Designing a nanobody against a ribonuclease P protein

The target is the protein component of ribonuclease P, the enzyme that trims precursor tRNAs, from an Anaerolineae bacterium.

Target sequence: MLDRPLRLRRDADFARVRSLGKQWRHPLLTLAYAPNALDHNRYGFVTTRRLGNAVTRNRAKRLMREIIRLAHSRLQTGLDIVLIARQELIEQPFQIIQAAIHSLLSRAHLWVEGIEPK

Starting nanobody: QVQLVESGGGLVQAGGSLRLSCAASGFTVRNWNMWWYRQAPGKEREWVAAIASSDGDTWYADSVKGRFTISRDNAKNTVYLQMNSLKPEDTAVYYCNVKIRRYGQEPVSYWGQGTQVTVSA

The site spans target strand residues, including K22, Y33, P35 and L79, and loops around D39, S73 to G78 and H109 to I115. Numbering is sequential along each chain and follows no antibody scheme. All structures and binding effects here are computed, and none has been tested experimentally. Each variant is made from the best design so far, called the template, and compared with it.

1. If I introduce N33Q/G56Y/W59L, does predicted binding go down? Yes, it drops, and no reliable complex emerges. In the template, N33 in CDR1 hydrogen-bonds through its backbone to target Q76, G56 in CDR2 has no steady partner, and W59 in CDR2 lies against target K22, Y33 and P35. Leucine may cover that patch poorly, but any of the changes could be responsible.

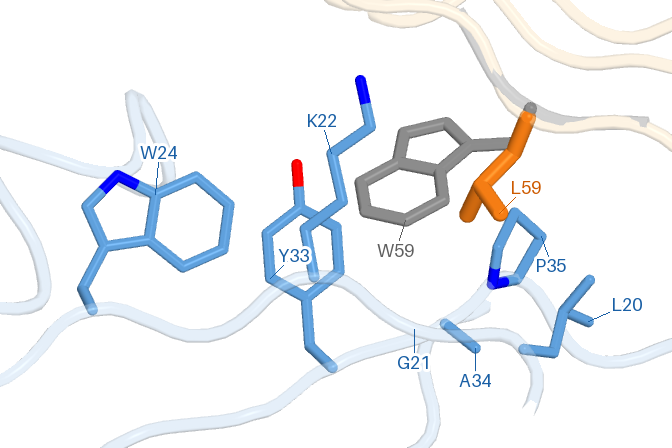
W59L overlaid on the template's pose near target K22, Y33 and P35, with the old side chain gray, the new one orange and target residues blue. Here and below, any dashes link polar atoms that lie close in one sampled model; the discussion ignores those that don't recur across predictions.

2. Does N31A/S109T make this a better binder in the model? No, it is about the same. In CDR1, N31 only grazes target Q76, whereas A31 makes a backbone hydrogen bond to it and touches target E113. In CDR3, T109 loses the serine's hydrogen bond to target D39. Gain and loss may cancel, and the template stays.

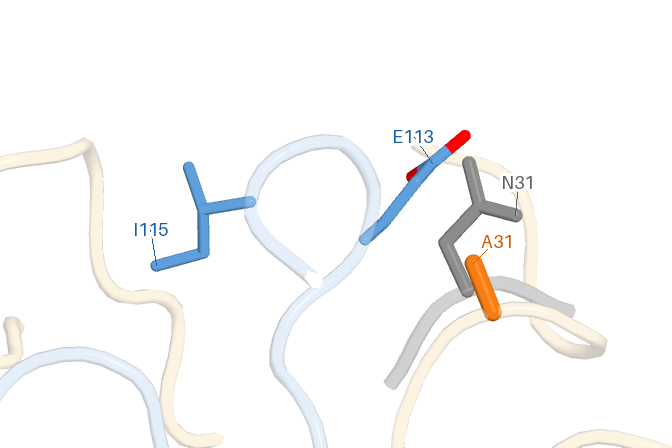
N31A beside target E113 and I115.

3. Can you tell me whether W35T/W59L improves or worsens predicted binding? It worsens it, leaving no dependable pose. The template's W35 in CDR1 rests on target T77 and G78, while W59 covers the patch around target P35. Shrinking both tryptophans probably removes too much packing surface.

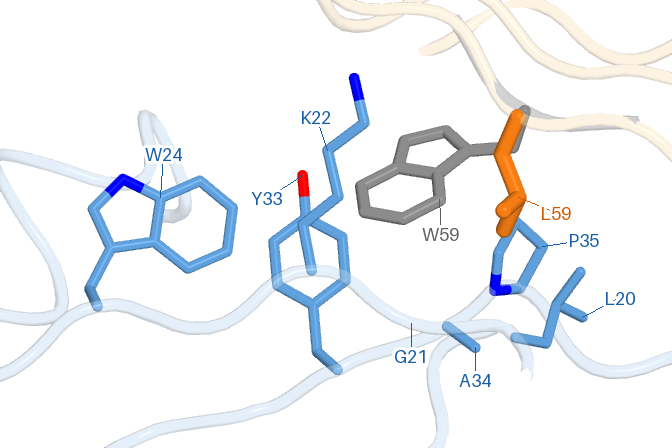
W59L overlaid on the template's pose near target K22, Y33 and P35.

4. With W59D/K99M/R101V, does modeled binding fall? Yes, and the complex becomes uncertain. Besides replacing the W59 ring with a small acid, this removes positive charges from CDR3. There, K99 lies against target D39, T77 and G78, and R101 touches target S73 and hydrogen-bonds to the backbone of target L75. These losses cannot be weighed separately.

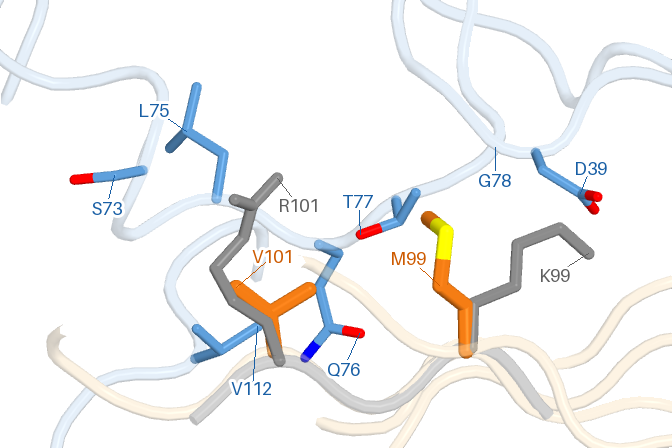
K99M/R101V overlaid on the template's pose near target D39, S73, L75 and T77.

5. Is W59E predicted to make a better binder? No, a worse one, with no trustworthy pose. This time the change at 59 stands alone. Glutamate might seem a good partner for target K22, but the result suggests that the tryptophan's broad contact, extending over target Y33 and P35, matters more.

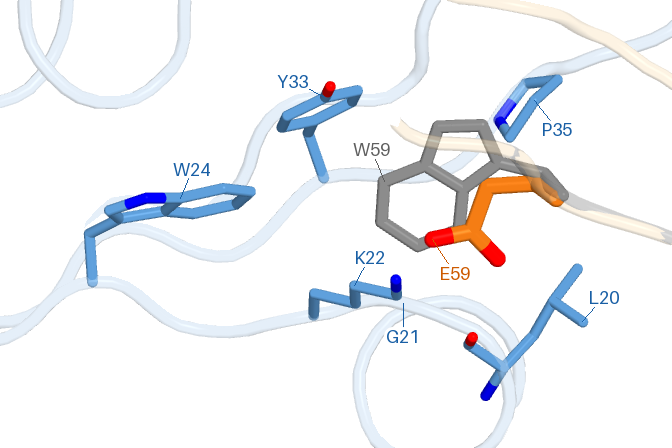
W59E overlaid on the template's pose near target K22, Y33 and P35.

6. Does V108I improve or worsen computed binding? Neither; it looks neutral. Neither side chain at this CDR3 position steadily touches the target, so the extra carbon has little to act on. Contacts gained elsewhere, by W35 with target P35 and S54 with target H109, bring no clear benefit. The template stays.

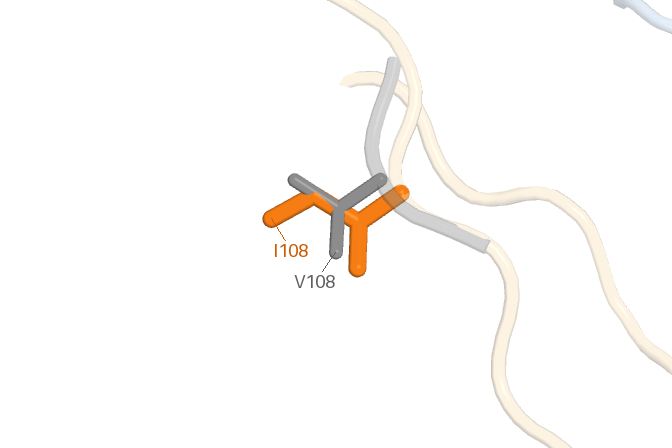
V108I, with no target residue close enough to be drawn.

7. If I introduce Y103F, does predicted binding go down? No, it holds steady. Y103 in CDR3 leans on target R74, while phenylalanine, lacking the hydroxyl, finds no lasting partner. That contact appears dispensable, though the change is not kept.

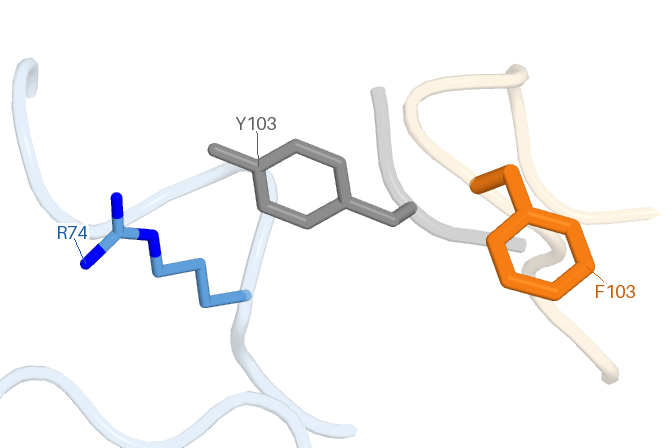
Y103F beside target R74.

8. Does W32Y/W35N/W59L make a better binder in the model? No, a worse one, whose placement is unresolved. The template's W32 in CDR1 packs against target V112, W35 against target T77 and G78, and W59 against the strands. Every replacement is smaller, so lost nonpolar surface is a plausible cause.

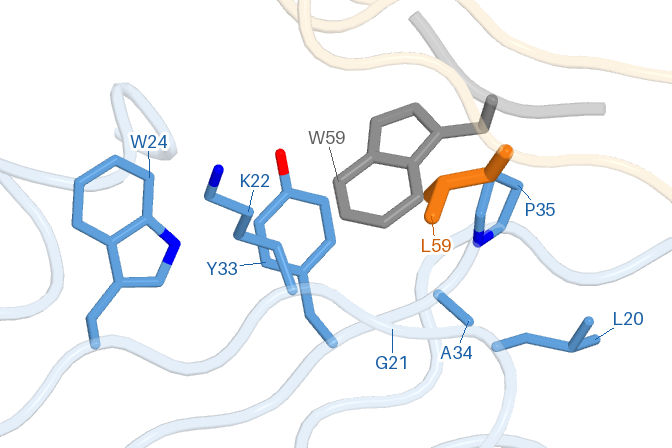
W59L near target K22, Y33 and P35.

9. Can you tell me whether W32L/A52I/R102K improves or worsens predicted binding? It worsens it, again without a reliable pose. In the template, W32 meets target V112, A52 in CDR2 just brushes target Y33, and R102 in CDR3 touches target E116. Leucine may leave a gap or isoleucine may crowd the interface, but neither idea is tested alone.

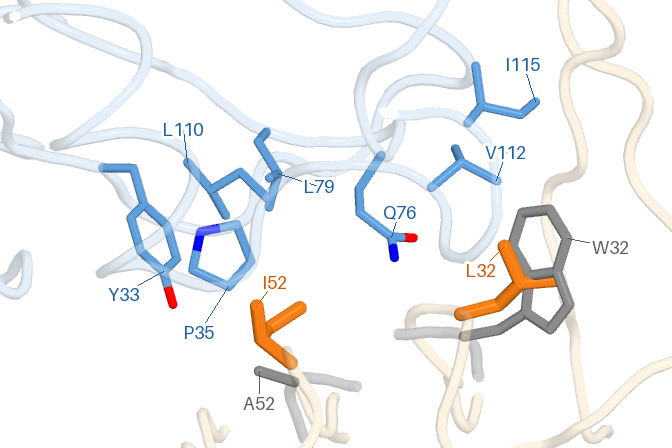
W32L/A52I near target Y33, L79, L110 and V112.

10. With N33F/G56S, does modeled binding fall? No, it rises greatly. F33 keeps the asparagine's backbone hydrogen bond to target Q76 and also reaches target Y33, L79 and L110, a hydrophobic cluster well suited to a phenyl ring. Elsewhere, K99 forms a salt bridge with target D39, and framework W47 meets target A37. Position 56 still has no steady contact, so F33 is the likelier cause, though it is not isolated. Both changes enter the template.

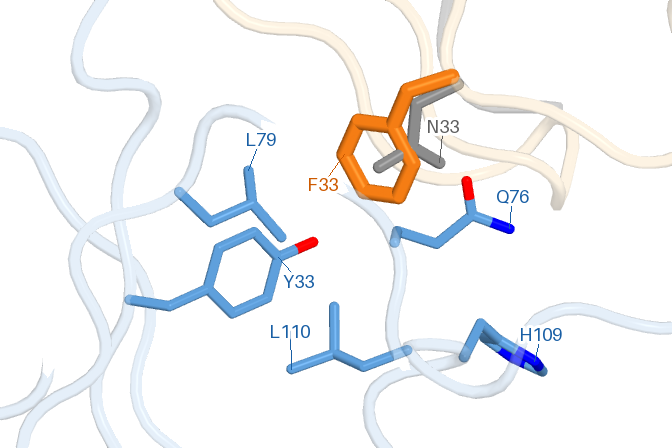
N33F among target Y33, Q76, L79 and L110.

11. Is F33L/D57N/Q105G predicted to make a better binder? No, it is about the same. L33 retains target Q76 and L79 but loses target Y33 and L110. In CDR2, N57 still touches target K22 without the aspartate's salt bridge, and position 105 in CDR3 stays out of contact. Leucine seems an acceptable hydrophobic substitute, although new contacts with target I115 and P117 elsewhere may compensate. The template stays.

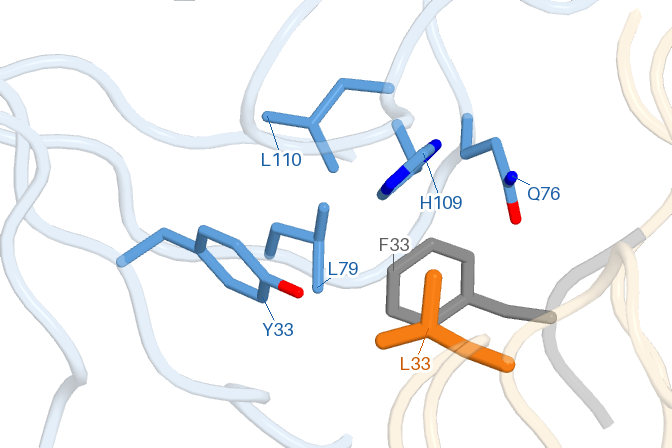
F33L among target Y33, Q76, L79 and L110.

12. Does F33H improve or worsen computed binding? It worsens it. Histidine keeps target Q76 and L79 and hydrogen-bonds to target Y33, but loses the phenylalanine's packing on target Y33 and L110. The K99 salt bridge also goes. Since leucine was tolerated with similar losses, the likely problem is a polar ring in a greasy pocket.

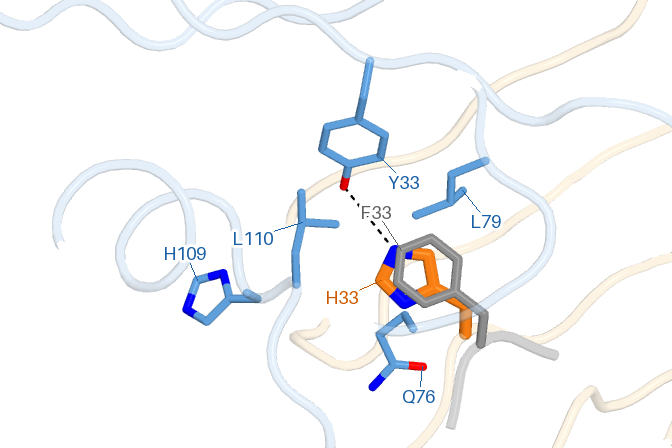
H33 in place of F33, among target Y33, Q76, L79 and L110.

13. If I introduce S54I, does predicted binding go down? No, it goes up. Both residues at this CDR2 position touch target H109, but isoleucine offers the ring more nonpolar surface. Neighboring D55 also gains a hydrogen bond to that histidine. Together these may outweigh the loss of F33's backbone bond to target Q76. I54 joins the template.

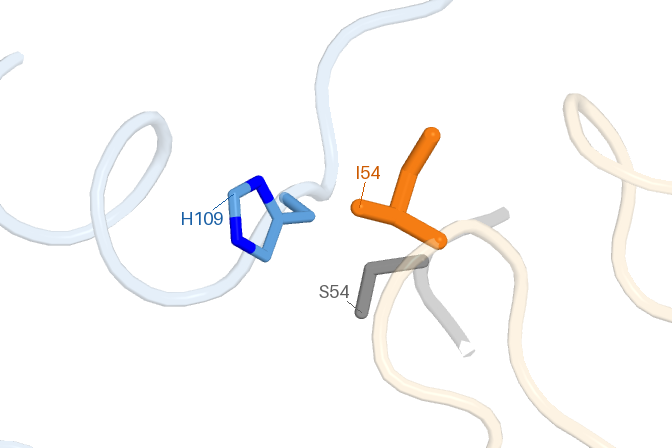
S54I beside target H109.

14. Does W32Q/I100W/R101H make a better binder in the model? No, a worse one. Q32 only skims target V112, where tryptophan packed against it. Position 100 in CDR3 has no steady contact either way. H101 keeps the arginine's hydrogen bond to the backbone of target S73, but its packing shifts to target V112. Losing W32 is a plausible cause, though an unproven one.

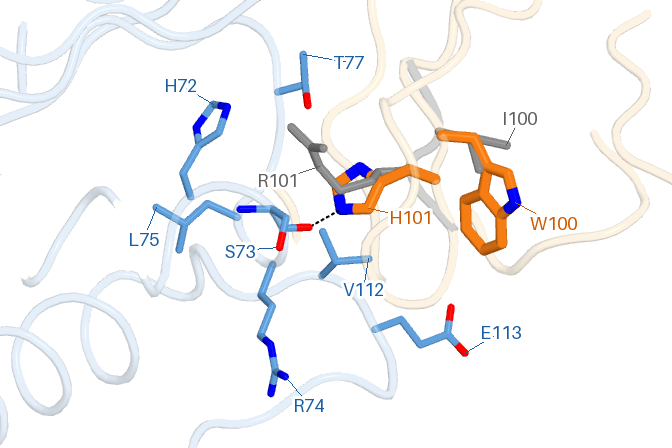
R101H/I100W near target S73, R74, L75 and V112.

15. Can you tell me whether S53P/Y103L/E106P improves or worsens predicted binding? It improves it. L103 finds a nonpolar partner in target I115, where the template's tyrosine had no steady contact. P53, like the serine, barely reaches target Q76 and H109, and position 106 stays clear. The prolines may stiffen CDR2 and CDR3. F33 regains its backbone bond to target Q76, and R101 bonds to the backbone of target L75. The credit cannot be divided, and all three changes are carried forward.

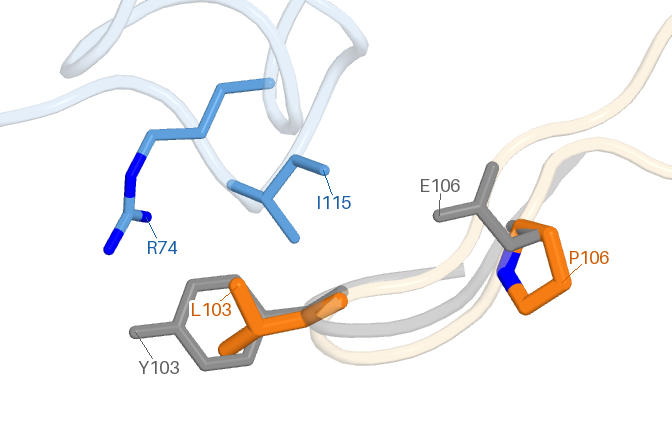
Y103L/E106P near target R74 and I115.

16. With P53N/D57Y/K99M, does modeled binding fall? No, it holds steady. N53 gains a hydrogen bond to the backbone of target H109, and Y57 extends from target K22 to target W24. M99 still touches target D39 and T77 but cannot form the lysine's salt bridge. Gains may balance losses, and the template stays.

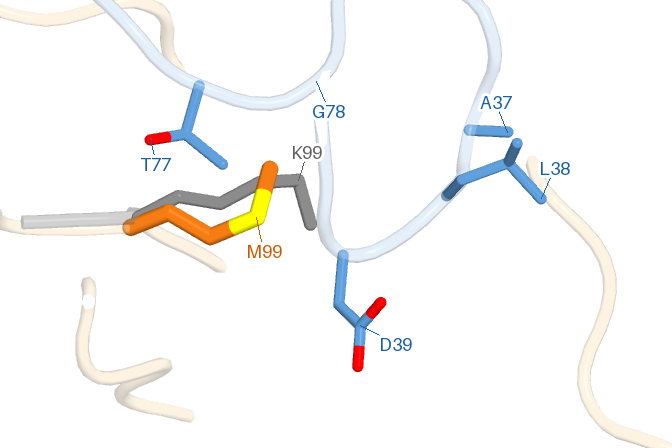
K99M near target D39, T77 and G78.

17. Is S109E predicted to make a better binder? No, it is about the same. Glutamate replaces the serine's hydrogen bond to target D39 with a nearby like charge, and the K99 salt bridge disappears. The contacts do not explain why this costs so little. The change is not kept.

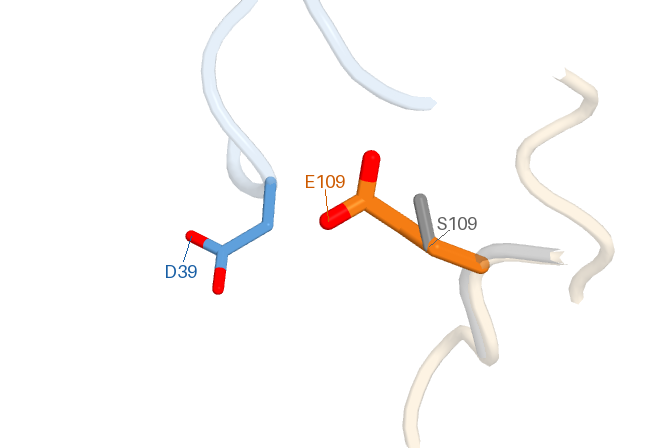
S109E beside target D39.

18. Does F33N/L103Y/Q105R improve or worsen computed binding? It worsens it sharply. N33 hydrogen-bonds to target Q76 but gives up target Y33, L79 and L110. Y103 still touches target I115, position 105 remains out of contact, and K99 and S109 lose their polar links to target D39. Emptying the hydrophobic pocket is the likeliest cause, consistent with variants 10 and 12.

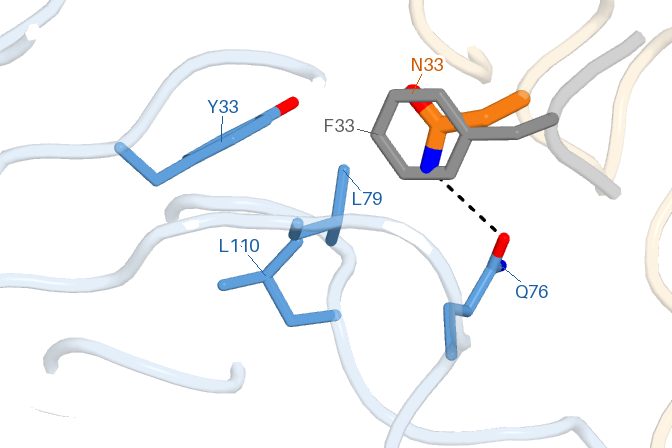
F33N among target Y33, Q76, L79 and L110.

19. If I introduce W59I/L103W, does predicted binding go down? Yes, it drops steeply. I59 still touches target Y33 and P35, and also target K22, while W103 keeps the leucine's contact with target I115. A50 in CDR2 loses target P35. These shifts hardly explain so large a fall. Isoleucine may be a poor stand-in for a flat ring, or W103 may be too bulky.

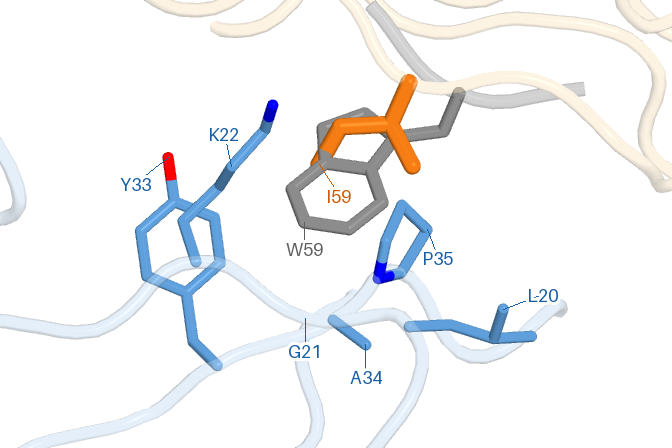
W59I near target K22, Y33 and P35.

The best design is variant 15, carrying N33F/S53P/S54I/G56S/Y103L/E106P. It is predicted to bind far better than the start, with a confidently modeled interface.

Final sequence: QVQLVESGGGLVQAGGSLRLSCAASGFTVRNWFMWWYRQAPGKEREWVAAIAPIDSDTWYADSVKGRFTISRDNAKNTVYLQMNSLKPEDTAVYYCNVKIRRLGQPPVSYWGQGTQVTVSA

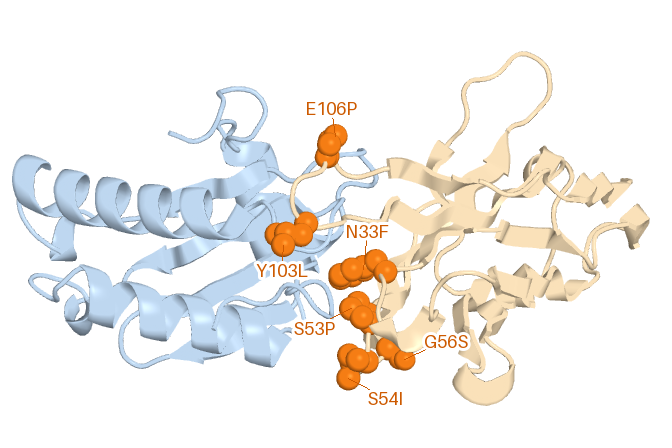
The final complex, with the target pale blue, the binder pale orange and side chains that differ from the start as orange spheres.

The predictions favor a binder that covers this target's nonpolar patches. Binder position 33 needs a hydrophobic side chain for the pocket of target Y33, L79 and L110: phenylalanine is in the best design, leucine appears tolerable, and polar residues fare worse. Position 59 favors tryptophan over target Y33 and P35. Every variant replacing it does worse, although only glutamate is tested alone. W32 against target V112 and W35 against target P35 and G78 also look worth keeping, on evidence from combined changes.

Around this core, the predictions favor isoleucine at binder position 54 against target H109, and leucine at 103 against target I115 in company with P53 and P106. R101 reaches the backbone of the target loop at S73 to L75, though its value is never isolated. The polar links from the binder to target K22 and D39 appear more negotiable. The main things to avoid are shrinking the interface tryptophans and trading hydrophobic packing at 33 or 59 for a hydrogen bond or a charge.